Mutating a minibinder against ribosomal protein uL10

The target was large ribosomal subunit protein uL10 from Candidatus Endolissoclinum faulkneri.

Target sequence: MNRTKKSELIKSTHSALKCADVLIITHHAHLKVKEIDDLRSKIRSVGGYYKVIKNRLARLALLGTTYMNLSKFFIGPTSLTISKNPIAAIKVIVEFANKNDKITIIAGGIGKQVLNANEIYALAKTPSIEESRKNIVSILQNVNRKTVTIIGAPASKITRVLRFHSTSDS

Starting binder, 70 residues: SKGAILRRARRARREIYRPARREIRKIRSSGEPEASRVLIGIFMHLLNKPVKPMMELAEEAQEAAEAAAQ

Predicted starting complex, target first:
Amino acid sequence: MNRTKKSELIKSTHSALKCADVLIITHHAHLKVKEIDDLRSKIRSVGGYYKVIKNRLARLALLGTTYMNLSKFFIGPTSLTISKNPIAAIKVIVEFANKNDKITIIAGGIGKQVLNANEIYALAKTPSIEESRKNIVSILQNVNRKTVTIIGAPASKITRVLRFHSTSDS
Amino acid sequence: SKGAILRRARRARREIYRPARREIRKIRSSGEPEASRVLIGIFMHLLNKPVKPMMELAEEAQEAAEAAAQ
């Protein structure tokens, strides 16, 4: 991979991380093409993507993101799962790792918070919080709807009001 | 009318955070402190992400409207 393609990969990964709500770091060991395609498809179905990237390039892509604290985990054969849907992405990757010992969960990040492997497994596997996982997904869907109403259409009107007032008097 | 944008934003914030706080209390009472901490962290991050810009924009609009009325 030449310098131009490495730079493009760093930039695309950085952009994806800035838009994401979760990063999950995994180790892989000789996954077959069919297994990689299956994982990619499952992650894509929940609004994420799975990427294998050289550790040096990944660490560069983390610069300027909330995931900088995860740089230390990029040792060995690492891969990234990047998603706007943390709960679904974590469940998918944990389910895959349970069925396939060729992939190991190392760490993750949500905002500035670092998650260790045990925390990621606990989130996905603890039955006593399953109803709560479903409830918060429902609440978050309603949040998006309510805030889009104010941010979307009213945000456009707010922006026009701000521009109008700033041009008229100080 | 000048405060209408901010009032709508504050109402939406209350309608968002009230049920969220109820659910967080349920999560904390589950007896699973590790999973609860992670789930609450995710939940708060995702709640604050759209709500904070909404409030900031509404406050700026209110301030600009008040400044123009002076």

All structures and binding effects described here came from computation, and none was measured.

1. In the P19E/P53Y candidate, the predicted interaction with the target was strengthened. In binder helix 1, P19 had only grazed target I139, whereas E19 packed against it and hydrogen-bonded to N142. In helix 2, P53 had lacked a steady contact, whereas Y53 reached target L162. Proline disrupts helical hydrogen bonding, so either replacement may also have steadied its helix. This candidate became the template, the best design so far and the base for further mutations.

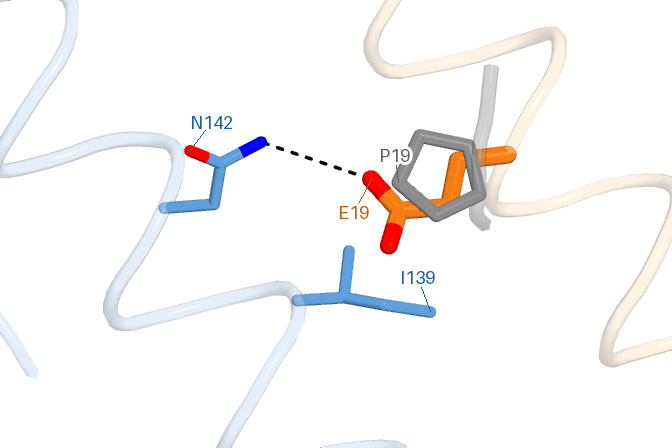
P19E beside target I139 and N142, with the old side chain gray, the new one orange and target residues blue. Throughout, dashed lines are the polar contacts of just the one model drawn; only those that persist from model to model count as bonds in the text.

2. I'd call E15D/M54N a heavy loser for predicted binding. In helix 1, the shorter D15 gave up the salt bridge from E15 to target K146. In helix 2, N54 kept methionine's packing on target T147 and added hydrogen bonds to T147 and the V143 backbone. Those bonds may have been poor compensation for a lost ion pair and a polar group on a greasy surface. The template stayed.

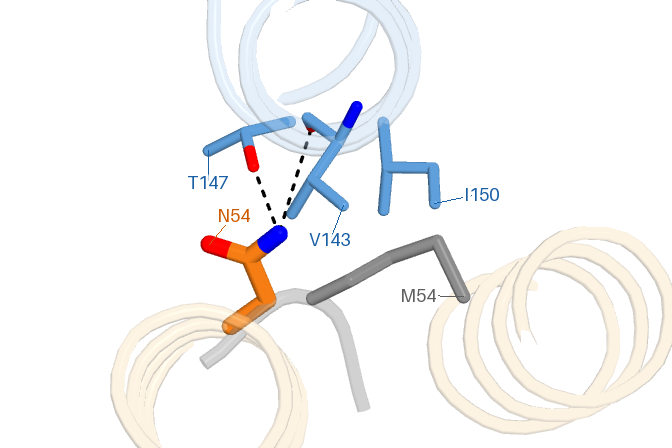
M54N with target V143, T147 and I150.

3. For M54N/L57Y, the computed verdict was a large loss. N54 now only brushed target V143 and T147, while Y57, also in helix 2, packed on I151 as leucine had. The binder shifted and both mutations were dropped. Two losses with N54 cast suspicion on asparagine there, though neither isolated it.

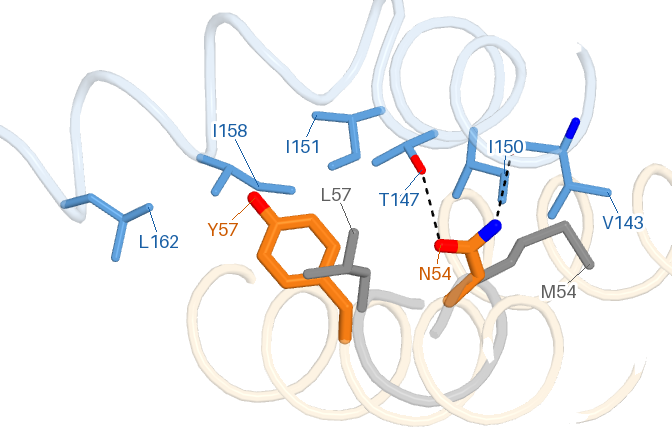
L57Y and M54N with target V143, T147, I150 and I151.

4. E15Q/Y53F gave approximate parity in predicted affinity. Q15 replaced the salt bridge to target K146 with a hydrogen bond, and F53 lost tyrosine's contact with target L162. Unless the effects cancelled, neither the charge at 15 nor that contact was essential. The template retained E15 and Y53.

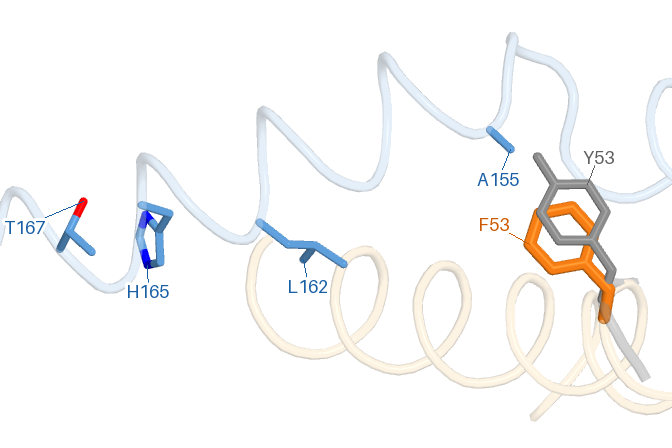
Y53F with target A155, L162, H165 and T167.

5. Under R8E/E23M, the modelled interaction was strongly disfavoured, and the binder found no reliable placement. Both sites lay in helix 1. R8 had scarcely reached target I150, but E23 had hydrogen-bonded to N135 and packed on N135 and I139. Methionine could not replace that polar bond, a plausible cost, although the charge reversal at 8 may also have mattered. Neither was kept.

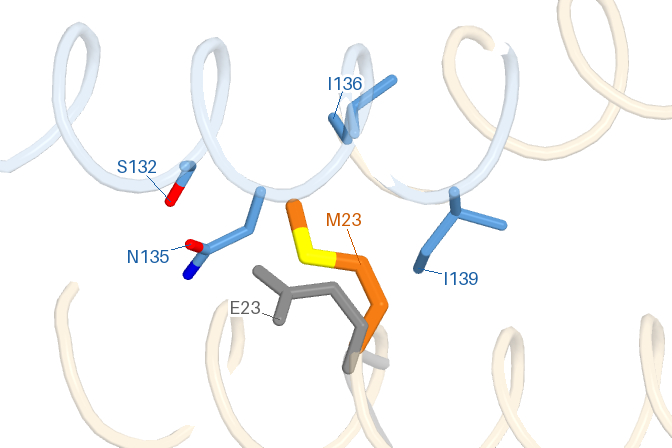
E23M, laid onto the template's pose, with target S132, N135, I136 and I139.

6. Computed against the template, L46Y/L57R was strongly negative for binding. L46, in helix 2, had packed on target D21, P86 and L140, but tyrosine kept only P86, and neighbouring binder H45 lost target I110. R57 still packed on target I151. The ring probably fitted leucine's niche poorly, and the pair was discarded.

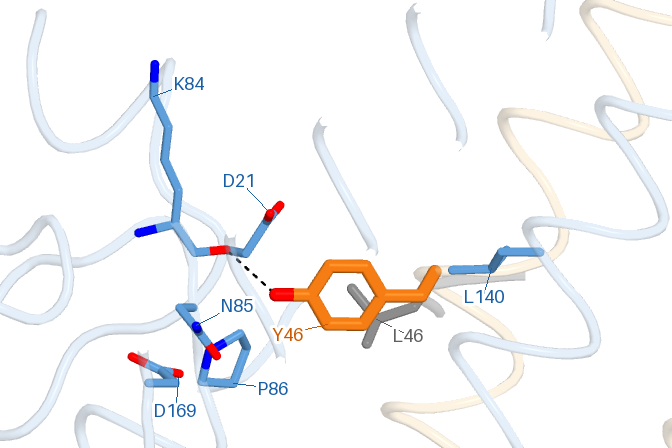
L46Y with target D21, P86 and L140.

7. In the M54A/L57I candidate, the predicted interaction was weakened, so the template stood. A54 still touched target T147 and I57 still touched I151, so the contacts did not explain the loss. Alanine may simply have buried less surface than methionine.

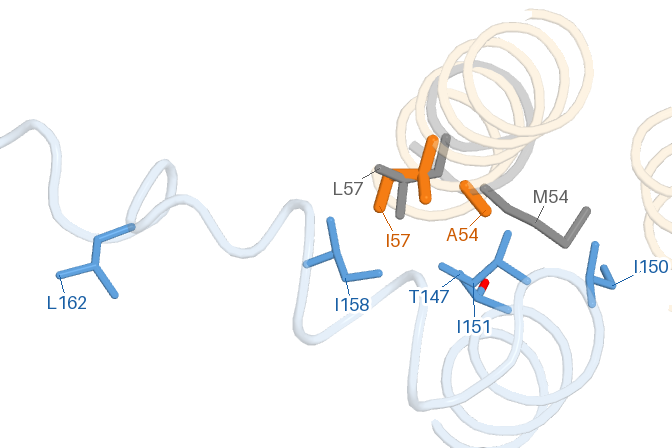
L57I and M54A with target T147, I150 and I151.

8. I'd call I16V/L39I a major loser in modelled binding. V16, in helix 1, preserved the packing on target V143 and K146. L39, in helix 2, had nestled among target I87, L123, I129 and I136, but isoleucine held only L123 and picked up T126. Branching nearer the backbone probably suited this hydrophobic pocket less well. Neither mutation was carried forward.

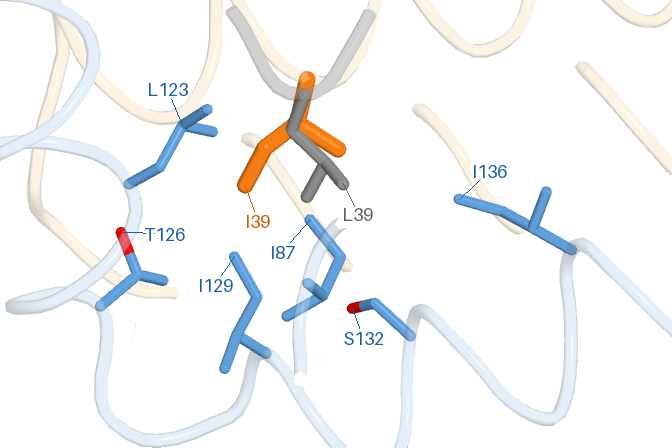
L39I with target I87, L123, T126, I129 and I136.

9. The computed verdict on A9L/L39A was a large loss, with no trustworthy docking arrangement. A9, in helix 1, had lain against target I150, where leucine might have been crowded. Alanine at 39 would have left much of the pocket around target I87 and L123 empty. Either could have been responsible, and both were dropped.

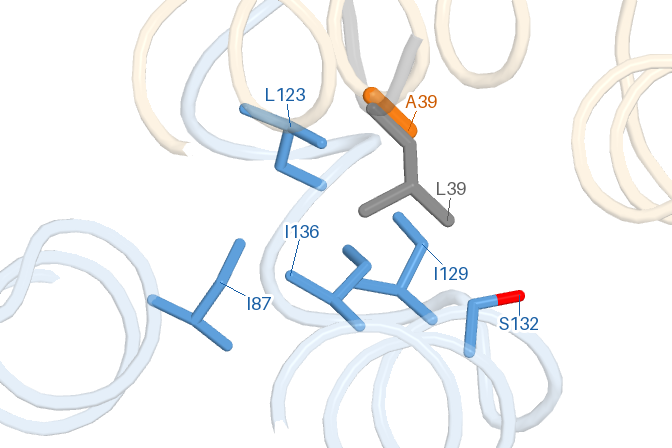
L39A with target I87, L123, I129 and I136.

10. E34R/L46E brought a steep drop in predicted affinity and left the binding geometry uncertain. E34, in helix 2, had hydrogen-bonded to the backbone of target E119 despite their like charges, so arginine could have relieved repulsion while changing that bond. Glutamate at 46, however, would have put a negative charge beside target D21 and nonpolar P86 and L140, which seemed the likelier problem. The template was unchanged.

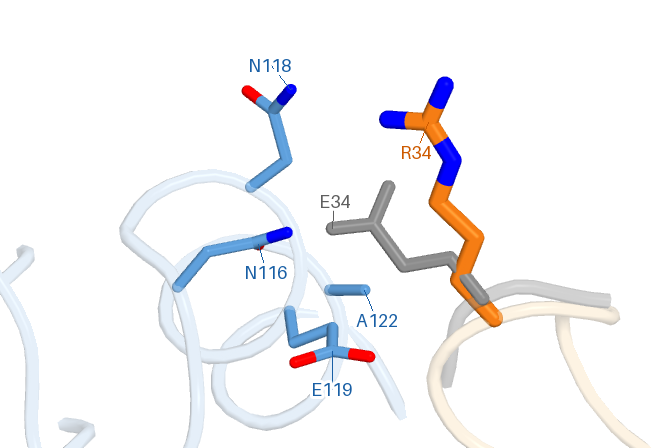
E34R with target N116, N118, E119 and A122.

11. With R8Y/L39Y, the predicted interaction was heavily disfavoured. Y8 packed on target T149 and I150, which arginine had hardly approached. Y39 kept leucine's partners, added target S132 and hydrogen-bonded to the R133 backbone. Yet the binder moved, and its E15 and I16 both lost target K146. Accommodating the rings apparently cost more than their local contacts returned, so neither was adopted.

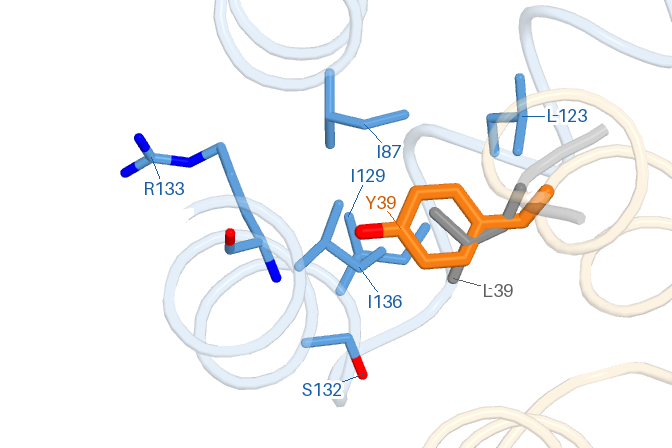
L39Y with target I87, L123, I129, S132, R133 and I136.

12. Compared with the template, E19F/L47I was computed to be sharply negative for binding, and no dependable complex emerged. Phenylalanine could not make the hydrogen bond from E19 to target N142. Isoleucine reshaped a helix 2 side chain that had rested on target L140. The two effects could not be separated, and the template stayed.

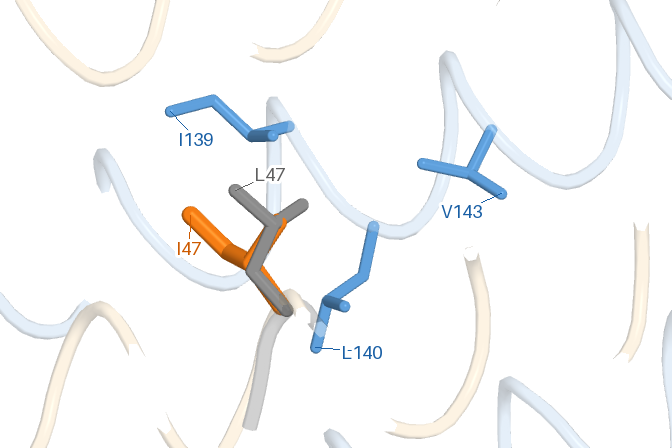
L47I with target I139, L140 and V143.

13. In the A35L/F43L candidate, the modelled interaction was greatly weakened, and the binder's position was unresolved. In helix 2, A35 had sat against target A122, and F43 against I136 and I139. Leucine might have been too bulky for the close approach at 35, but this pair alone could not assign blame. It was set aside.

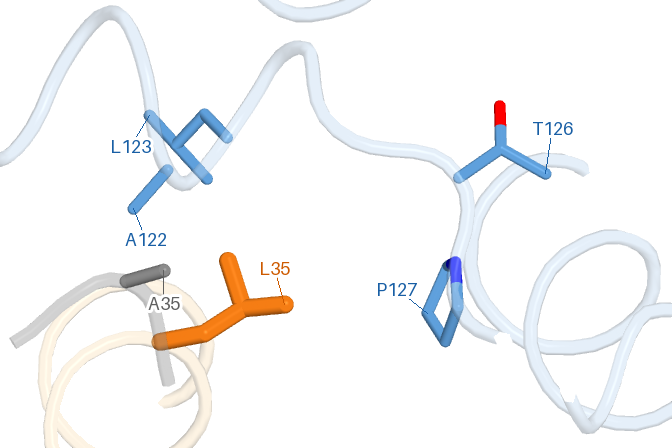
A35L with target A122, L123, T126 and P127.

14. I'd call L39W/M54L a severe loser for predicted binding, again without a credible placement. Leucine at 54 was a modest change beside target T147, whereas tryptophan probably overfilled the pocket around I87, L123 and I136. Neither was retained. Smaller, differently branched and aromatic replacements of L39 had all lost, though always alongside another mutation.

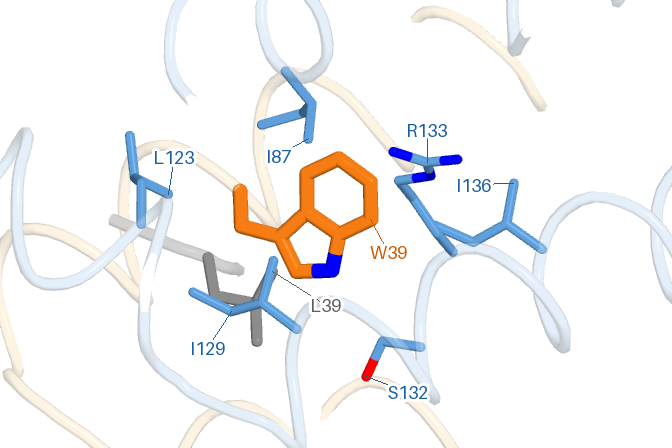
L39W with target I87, L123, I129 and I136.

15. For G41R/P50K, the computed verdict was a gain. G41 had barely met target Q113, on a strand, but R41 packed against it, hydrogen-bonded to it and formed a salt bridge with E119. P50 had touched target V143, while K50 packed on both L140 and V143 and hydrogen-bonded to N144. Long side chains with charged tips seemed suited to these mixed surfaces, and replacing glycine and proline may have stabilized helix 2. This became the template.

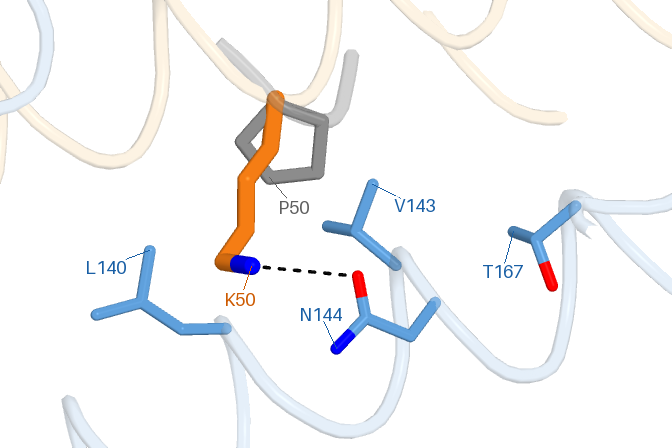
P50K with target L140, V143 and N144.

16. F43I/K50M gave a large loss in predicted affinity. In the new template, F43 had packed on target I136, I139 and L140, but isoleucine reached only I136. M50 preserved lysine's packing but lost the hydrogen bond to target N144. Thinner packing and the missing bond could both have contributed, and the template was kept.

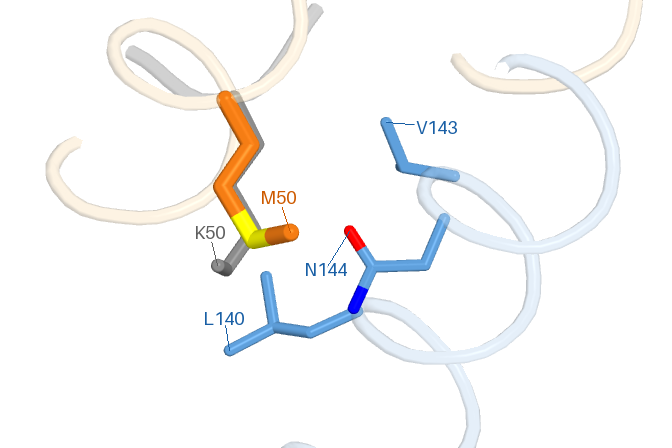
K50M with target L140, V143 and N144.

17. Under F43L/M54F, the modelled interaction was favoured. L43 gave up target L140 but, unlike isoleucine, held both I136 and I139. M54 had packed on target T147 and I150, whereas F54 spread across V143, K146, T147 and I151. That broader coverage plausibly helped, although it was not isolated. The result also pointed to A35L as the likelier problem in candidate 13, allowing for the different background. Both mutations were kept.

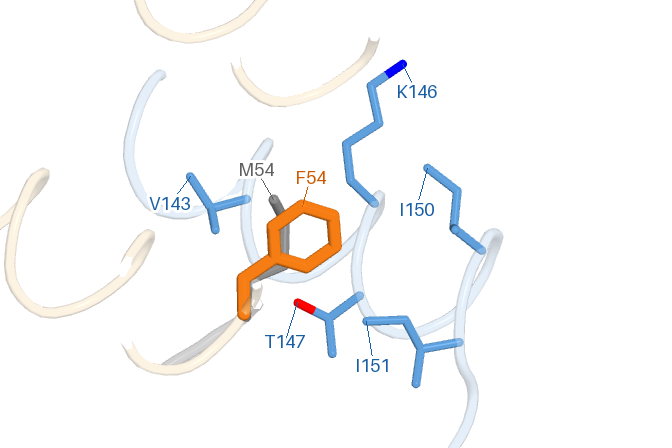
M54F with target V143, K146, T147, I150 and I151.

Candidate 17 was the best overall, carrying P19E, G41R, F43L, P50K, Y53 in place of proline, and M54F. Its predicted binding was far better than that of the starting design, and its interface was modelled with confidence.

Final binder: SKGAILRRARRARREIYREARREIRKIRSSGEPEASRVLIRILMHLLNKKVKYFMELAEEAQEAAEAAAQ

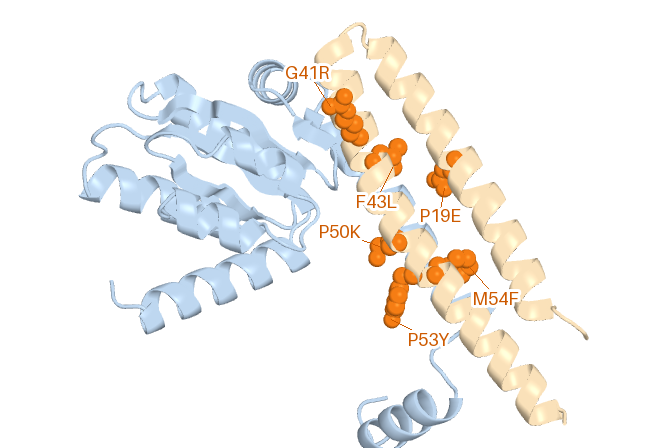
The final complex, with the target pale blue, the binder pale orange and the side chains changed from the start shown as orange spheres.

The predictions favoured a fitted hydrophobic face on binder helix 2. Leucine suited position 39, against target I87 and L123, and position 46, against L140 and D21. Position 43 accepted leucine or phenylalanine against target I136 and I139, while 54 did best in the design with phenylalanine spanning V143 to I151. Binder V38, I42 and L47, never improved upon or never varied, completed this face.

Around it, the predictions favoured long polar side chains: binder E19 for target N142, E23 for N135, R41 for Q113 and E119, and K50 for N144. Glutamate or glutamine at 15 served target K146. The unmutated binder R37 paired with target E119, and H45 and K49 with D21.

The changes to avoid, inferred from paired mutations, were resizing or rebranching L39, adding bulk at 35, placing isoleucine at 43, putting tyrosine or an acid at 46, using a small or polar residue at 54, and removing the polar tips at 19, 23 and 50. The designs that fared best in the predictions also had helix-friendly residues in place of the prolines at 19, 50 and 53 and the glycine at 41.